Designing a minibinder against a DUF1508 domain-containing protein

The target is a DUF1508 domain-containing protein from Bacteroidota.

Target sequence: MKKPTYTIIEHEDGFNLRLLNENDELILGSTNYTTFKECEKFLATLKVHMCFQTNFCRTKNAKGKFGFEIRTCWDDLIAISNQYETRNEREEAMLEAFDSNKKAVFIYGKHPIQKPISLMHCA

Starting binder sequence: NDEEEEEEDEIEEILEEIQEKMAMEVLDDLIKSGLVTKDILEEFLKEIEKNPGGPYDKLEKKVKKELKKL

The predicted pose of the binder on its target:
Amino acid sequence: MKKPTYTIIEHEDGFNLRLLNENDELILGSTNYTTFKECEKFLATLKVHMCFQTNFCRTKNAKGKFGFEIRTCWDDLIAISNQYETRNEREEAMLEAFDSNKKAVFIYGKHPIQKPISLMHCA
Amino acid sequence: NDEEEEEEDEIEEILEEIQEKMAMEVLDDLIKSGLVTKDILEEFLKEIEKNPGGPYDKLEKKVKKELKKL
């Protein structure tokens, strides 16, 4: 039986943290960091913020899909969820993220089964 | 309805206590794993100070205690 996973993935613009569920499907991804070490240190910040539901900010994108973001008290964006077709799916994903956060084990370089967070591309 | 309101208030308080306990445990685990640095603790302390009465208030004592060790 697999556990949820926090992982760091390298890509063209640097590194980011990702939380994967027990099926290796993407739940959320962090903002980008220039170095692996910065990204690894950020795990502590992300995990603590995700303990508090008030840091989960609900969103709706231009395509009408539902998601959520993790933000600081300064409204700084630190992570963005996958996108879902319905409000109920988003609410279930928020609970899944909240429940997975503490249980998740860290595995470097584990790629999600689903496509990466391409919707984090914003101007 | 007063009965529904009291149940909602009780549930909310329980959820807050669960979140606070979980955050203390998560932070403690991270400290033991060596993933928490002085800079991270200082950032949390700034966040606590910016949002008094907010979700991090119960963490303040633990954060200050750990900073003292560093």

Every structure and outcome here is a computer prediction, and none is a laboratory measurement.

1. What happens on changing the binder's glutamine 19 to glutamate, alanine 23 to tyrosine and tyrosine 56 to phenylalanine? Prediction: the mutant is severely damaged, with no reliable pose. All three original residues touch the target's Phe52, and Tyr56 hydrogen-bonds to its His49 and Asn55. A bulky ring may not fit where Ala23 sits, but the changes are not tested separately.

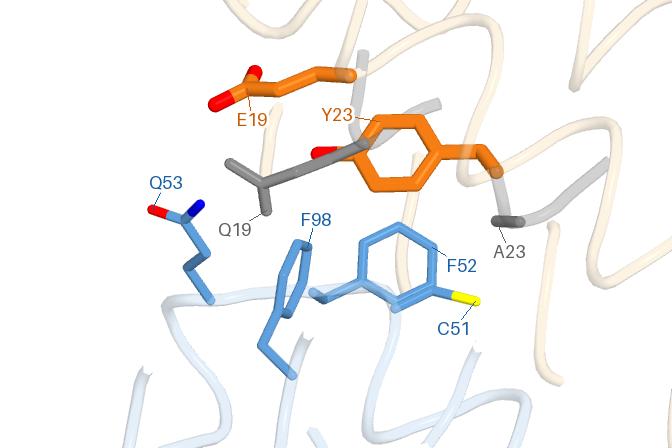
Glutamine 19 to glutamate and alanine 23 to tyrosine, old side chains gray and new orange, with target Cys51, Phe52, Gln53 and Phe98 in blue. These views use one predicted model apiece and draw its polar contacts as dashes; the text goes by what most predictions agree on, which may be fewer bonds.

2. How does the binder fare with alanine 23 to isoleucine, leucine 35 to tyrosine and asparagine 51 to glutamine? Prediction: it underperforms in silico. Ile23 keeps alanine's contacts with target Cys51 and Phe52, while in the loops Tyr35 reaches target Glu40, Leu43 and Phe106, and Gln51 reaches Phe52. These gains may not repay losses elsewhere, including binder Gln19's hydrogen bond to the backbone of target Gln53.

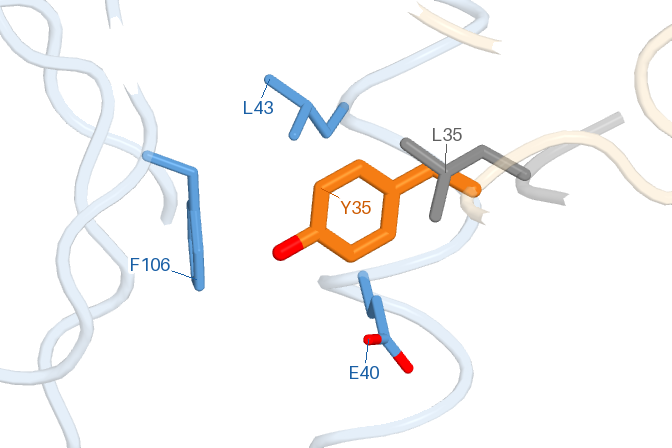
Leucine 35 to tyrosine, with target Glu40, Leu43 and Phe106.

3. What about valine 26 to glutamine, in the binder's first helix? Prediction: this is damaging. Val26 nestles against the target's Lys47, Cys51 and Lys102, whereas the mutant has no dependable placement. Lysine's long hydrocarbon stem can form a nonpolar wall, so this site probably suits a compact, greasy side chain.

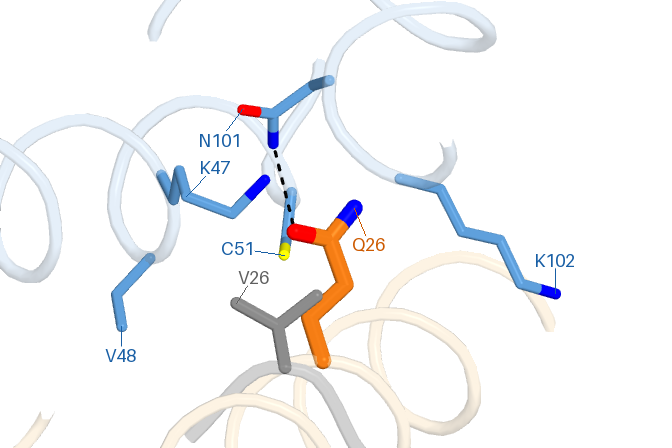
Valine 26 to glutamine, with target Lys47, Val48, Cys51, Asn101 and Lys102.

4. And its neighbor, glutamate 25 to histidine? Prediction: the change is tolerated, without gain, and the starting design stays. Glu25 forms a salt bridge with the target's Lys102, which histidine only grazes. That bridge appears dispensable, perhaps because water competes for it.

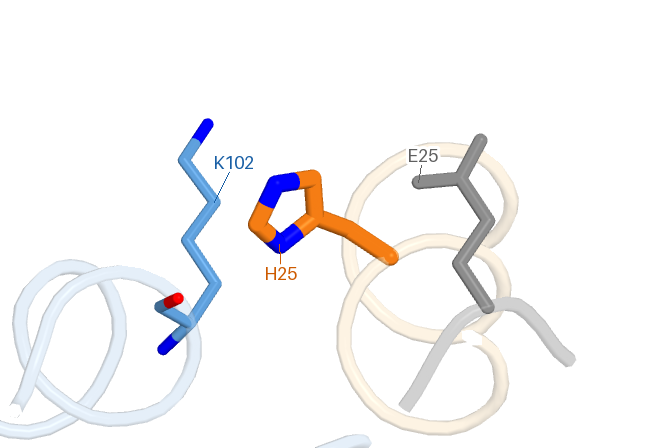
Glutamate 25 to histidine, with target Lys102.

5. What follows from leucine 30 to phenylalanine? Prediction: binding is reduced. The ring keeps leucine's contacts with target Ala44 and Lys47 and adds Val48. However, the binder shifts, and its Ala23 leaves target Phe52 while its Glu47 loses a hydrogen bond to the backbone of target Cys73. The extra bulk seems to disturb the wider fit.

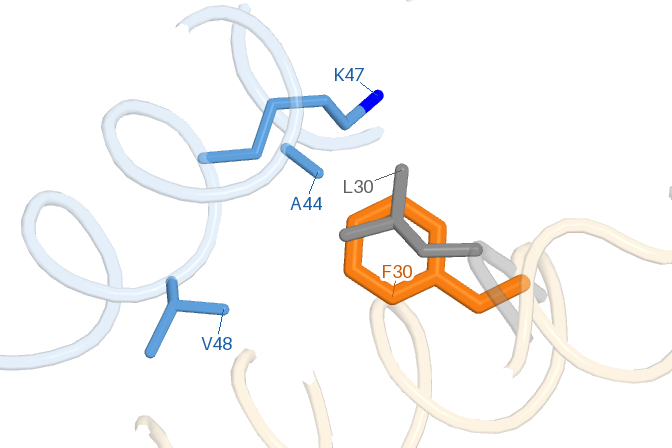
Leucine 30 to phenylalanine, with target Ala44, Lys47 and Val48.

6. In the second helix, what comes of isoleucine 40 to glutamate, lysine 46 to leucine and glutamate 47 to lysine? Prediction: the combination underperforms in silico. Position 40 still touches target Lys41, and position 46 loses only a faint contact. Glu47 hydrogen-bonds to target His49 and the Cys73 backbone, while its replacement merely rests on Trp74, making those lost bonds a plausible cause.

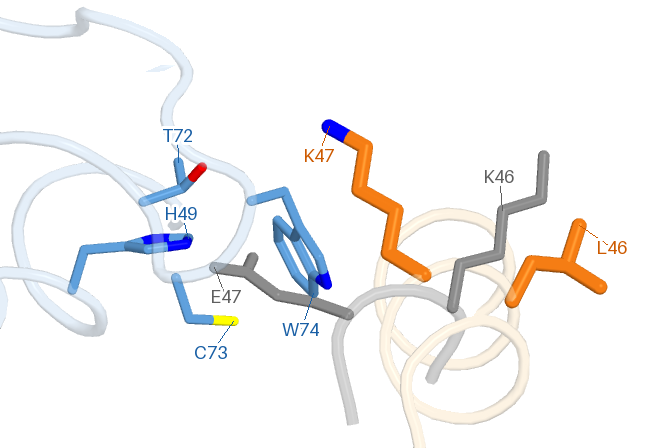
Glutamate 47 to lysine and lysine 46 to leucine, with target His49, Thr72, Cys73 and Trp74.

7. Suppose we change leucine 27 to tyrosine and isoleucine 40 to valine? Prediction: binding is essentially unchanged, and neither is kept. Leu27 only brushes target Val48, and tyrosine finds no lasting partner. As the binder shifts, position 40 trades target Lys41 for Ala44, and gains and losses elsewhere apparently balance.

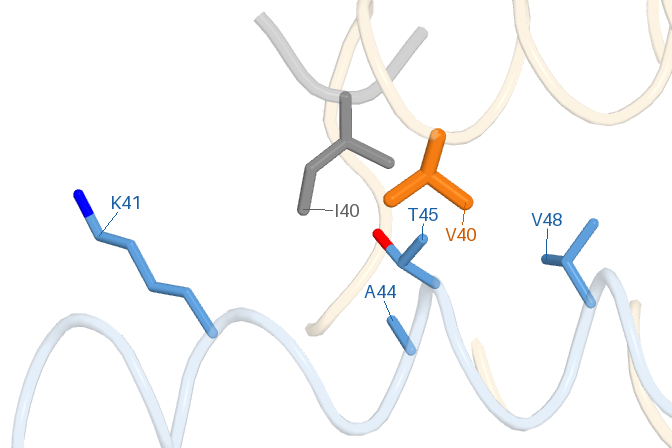
Isoleucine 40 to valine, with target Lys41, Ala44, Thr45 and Val48.

8. What is the effect of valine 26 to proline, lysine 46 to phenylalanine and asparagine 51 to tyrosine? Prediction: the mutant underperforms badly, and no trustworthy pose emerges. Binder Lys46 and Asn51 have little target contact to lose. Proline is the likeliest culprit, since it lacks the backbone hydrogen a helix needs and replaces the well-packed Val26.

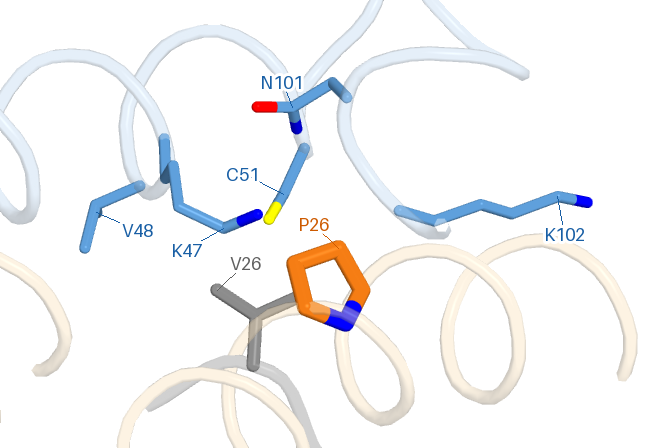
Valine 26 to proline, with target Lys47, Val48, Cys51, Asn101 and Lys102.

9. How do phenylalanine 44 to glutamate and proline 55 to aspartate fare? Prediction: together they are damaging. Binder Phe44 covers target Thr45, Val48 and His49, but glutamate retains only Val48. Asp55 gives up proline's contact with target Phe52. Both changes put charge where nonpolar rings were packing, which probably suits this surface poorly.

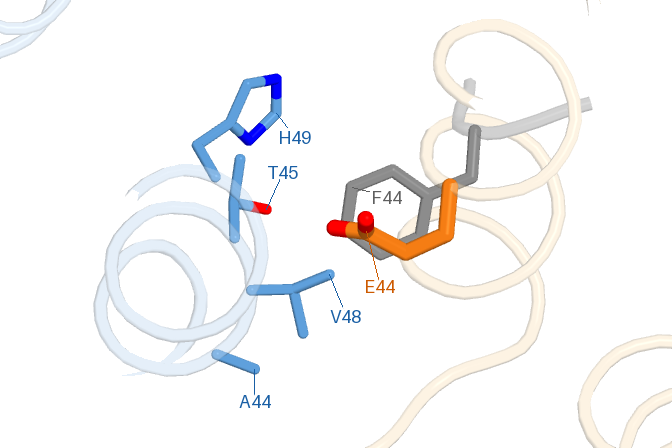
Phenylalanine 44 to glutamate, with target Ala44, Thr45, Val48 and His49.

10. What if we combine valine 26 to leucine, phenylalanine 44 to alanine and leucine 59 to alanine? Prediction: binding is greatly reduced, and the pose becomes uncertain. The alanines remove side chains that cover target Val48 and Phe52, while leucine alters the shape presented to target Cys51. With all three binder helices affected, blame cannot be assigned.

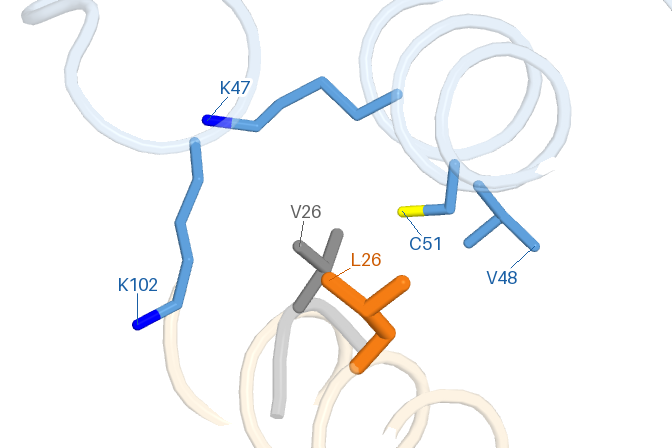
Valine 26 to leucine, overlaid on the earlier pose, with target Lys47, Val48, Cys51 and Lys102.

11. What does leucine 35 to lysine do? Prediction: it is advantageous, and this mutant becomes the working design. In a binder loop, Leu35 skims target Lys41, Leu43 and Ala44, and lysine skims only Ala44. The contacts do not explain the gain, though a largely exposed position may favor a charged residue.

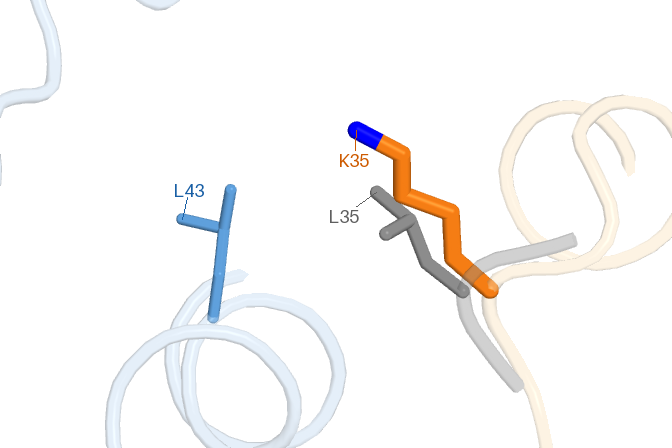
Leucine 35 to lysine, with target Leu43.

12. What results from aspartate 29 to lysine, aspartate 39 to tyrosine and phenylalanine 44 to threonine? Prediction: the mutant underperforms the working design. Salt bridges from binder Asp29 to target Lys102 and from Asp39 to target Lys41 disappear, although Lys29 hydrogen-bonds to the Lys102 backbone. Thr44 keeps target Val48 and adds Phe52, but the binder shifts and its first helix loses contacts with Cys51 and Phe52. Any of these losses could contribute.

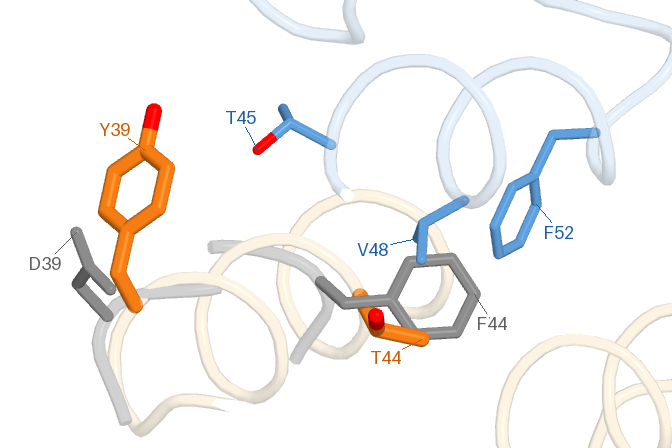
Phenylalanine 44 to threonine and aspartate 39 to tyrosine, the old binder overlaid on the new pose, with target Thr45, Val48 and Phe52.

13. How about isoleucine 11 to phenylalanine with lysine 50 to arginine? Prediction: binding is improved, and both enter the working design. Ile11 has no stable partner, whereas Phe11 lies against the target's hydrophobic Phe56, Met94 and Leu95. Arg50 keeps target Cys73 but lets go of Trp74. The binder shifts, bringing its Glu4 to target Arg87 and its Glu8 to Arg58. The newly covered patch is the likely benefit, though neither change is isolated.

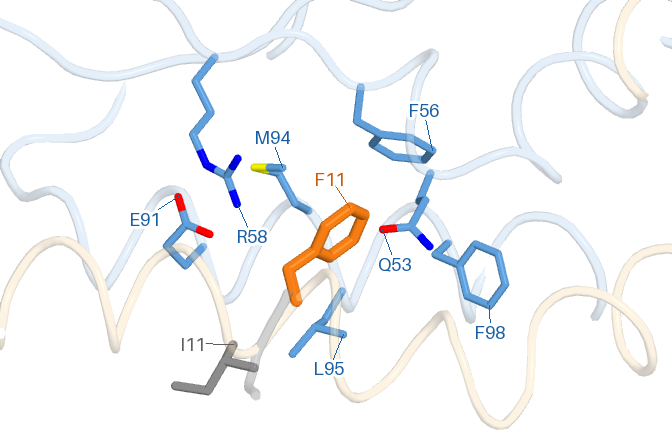
Isoleucine 11 to phenylalanine, the old binder overlaid on the new pose, with target Phe56, Met94, Leu95 and their neighbors.

14. What happens with glutamate 8 to aspartate and glutamate 47 to lysine? Prediction: the pair is damaging. The shorter Asp8 loses the salt bridge to target Arg90 yet stays near the like-charged Glu91. Binder Lys47 keeps a hydrogen bond to target Asn55 but loses those to His49 and Cys73. Glutamate's reach and charge may matter at both sites.

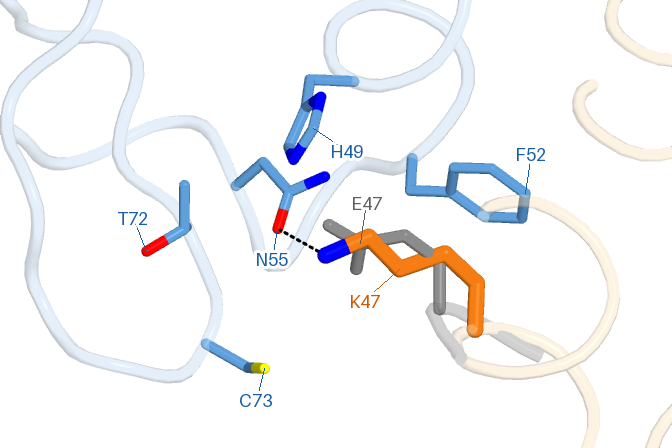
Glutamate 47 to lysine, with target His49, Phe52, Asn55, Thr72 and Cys73.

15. And aspartate 9 to serine? Prediction: it is tolerated but brings no advantage, so Asp9 stays. Neither side chain holds onto the target. The packing that is lost nearby, binder Glu8 on target Arg58 and binder Glu12 on target Gln53, seems to cost little.

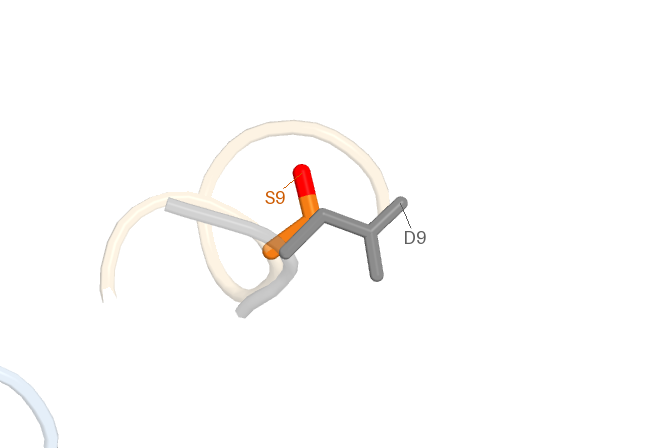
Aspartate 9 to serine, with no target residue close enough to draw.

16. What comes of aspartate 2 to glutamate, glutamine 19 to glutamate and glutamate 43 to glutamine? Prediction: the mutant outperforms in silico and becomes the working design. Position 2 stays clear of the target, and Gln43 preserves the contacts with target His49 and Trp74. Glu19 trades target Phe98 for Phe52 and adds a hydrogen bond to the Gln53 backbone, which may explain the gain. Mutant 1 also carried Glu19, so its companions or the surrounding sequence presumably mattered there.

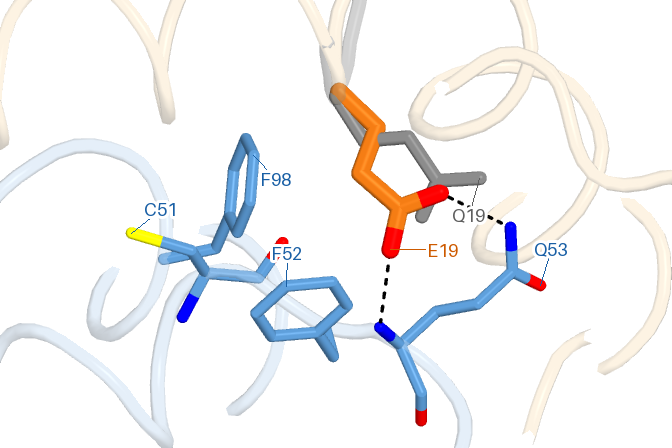
Glutamine 19 to glutamate, with target Cys51, Phe52, Gln53 and Phe98.

17. How does the binder respond to glutamate 8 to proline and phenylalanine 11 to alanine? Prediction: binding is sharply reduced. Position 8 loses target Arg58 and Arg90, and position 11 loses Gln53, Phe56, Met94 and Leu95. Binder Glu12, Ile14 and Leu15 shed contacts too. Removing the ring, distorting the helix with proline, or both could release this end of the binder.

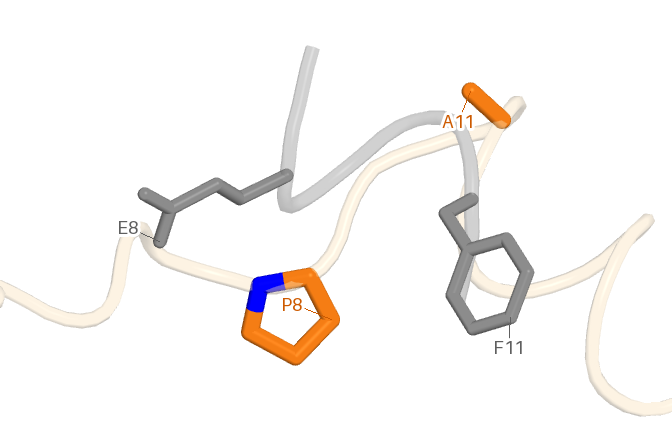
Phenylalanine 11 to alanine and glutamate 8 to proline, the old binder overlaid on the new pose, with no target residue close enough to draw.

18. What about glutamate 6 to serine, lysine 46 to arginine and tyrosine 56 to phenylalanine? Prediction: binding is about the same, and the working design stands. Position 6 has no steady partner, Arg46 keeps target Trp74 but loses Cys73, and binder Phe56 touches target Phe52 just as tyrosine does. Hydrogen bonds to target His49 give way to others with Thr45 and Asn55, apparently an even trade.

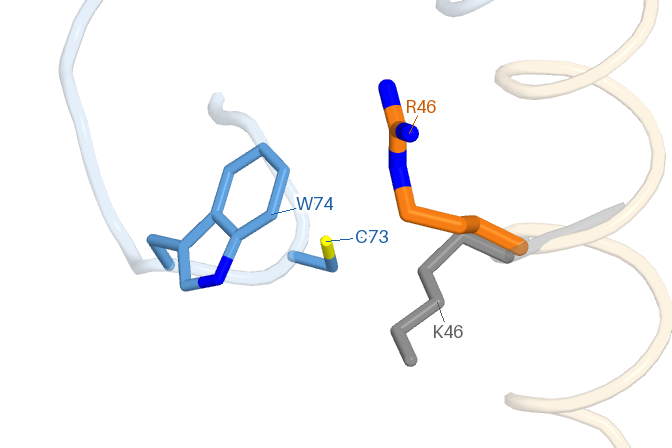
Lysine 46 to arginine, with target Cys73 and Trp74.

The best design is mutant 16, which also carries the changes from mutants 11 and 13. It far outperforms the starting binder in silico, with a confidently predicted interface.

Final binder sequence: NEEEEEEEDEFEEILEEIEEKMAMEVLDDLIKSGKVTKDILEQFLKEIERNPGGPYDKLEKKVKKELKKL

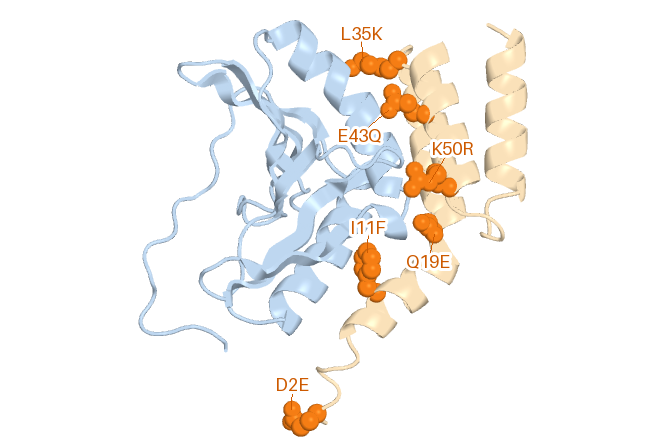
The final complex, target pale blue and binder pale orange, with side chains that differ from the start as orange spheres.

What does this target want? The predictions favor broad nonpolar coverage. The binder's first helix places aromatic Phe11 on target Phe56, Met94 and Leu95, and Leu15, Ile18 and Met22 on target Phe98. Small Ala23 and compact Val26 meet target Cys51, with medium-sized Leu30 on target Ala44. Binder Phe44, Ile48, Leu59 and a ring at position 56 surround target Phe52.

Polar partners complete the modelled interface: binder Glu8 and Glu12 for target Arg90 and Arg58, Glu19 for target Gln53, Asp29 for target Lys102, and Glu47 for target His49, Asn55 and Cys73. Binder position 35 favors lysine over leucine, while positions 9 and 25 tolerate the changes tried.

Single changes argue against glutamine at binder position 26 and phenylalanine at 30. Combined changes, less decisively, argue against proline in the first helix, larger residues at 23, lysine at 47, and giving up the rings at 11 and 44.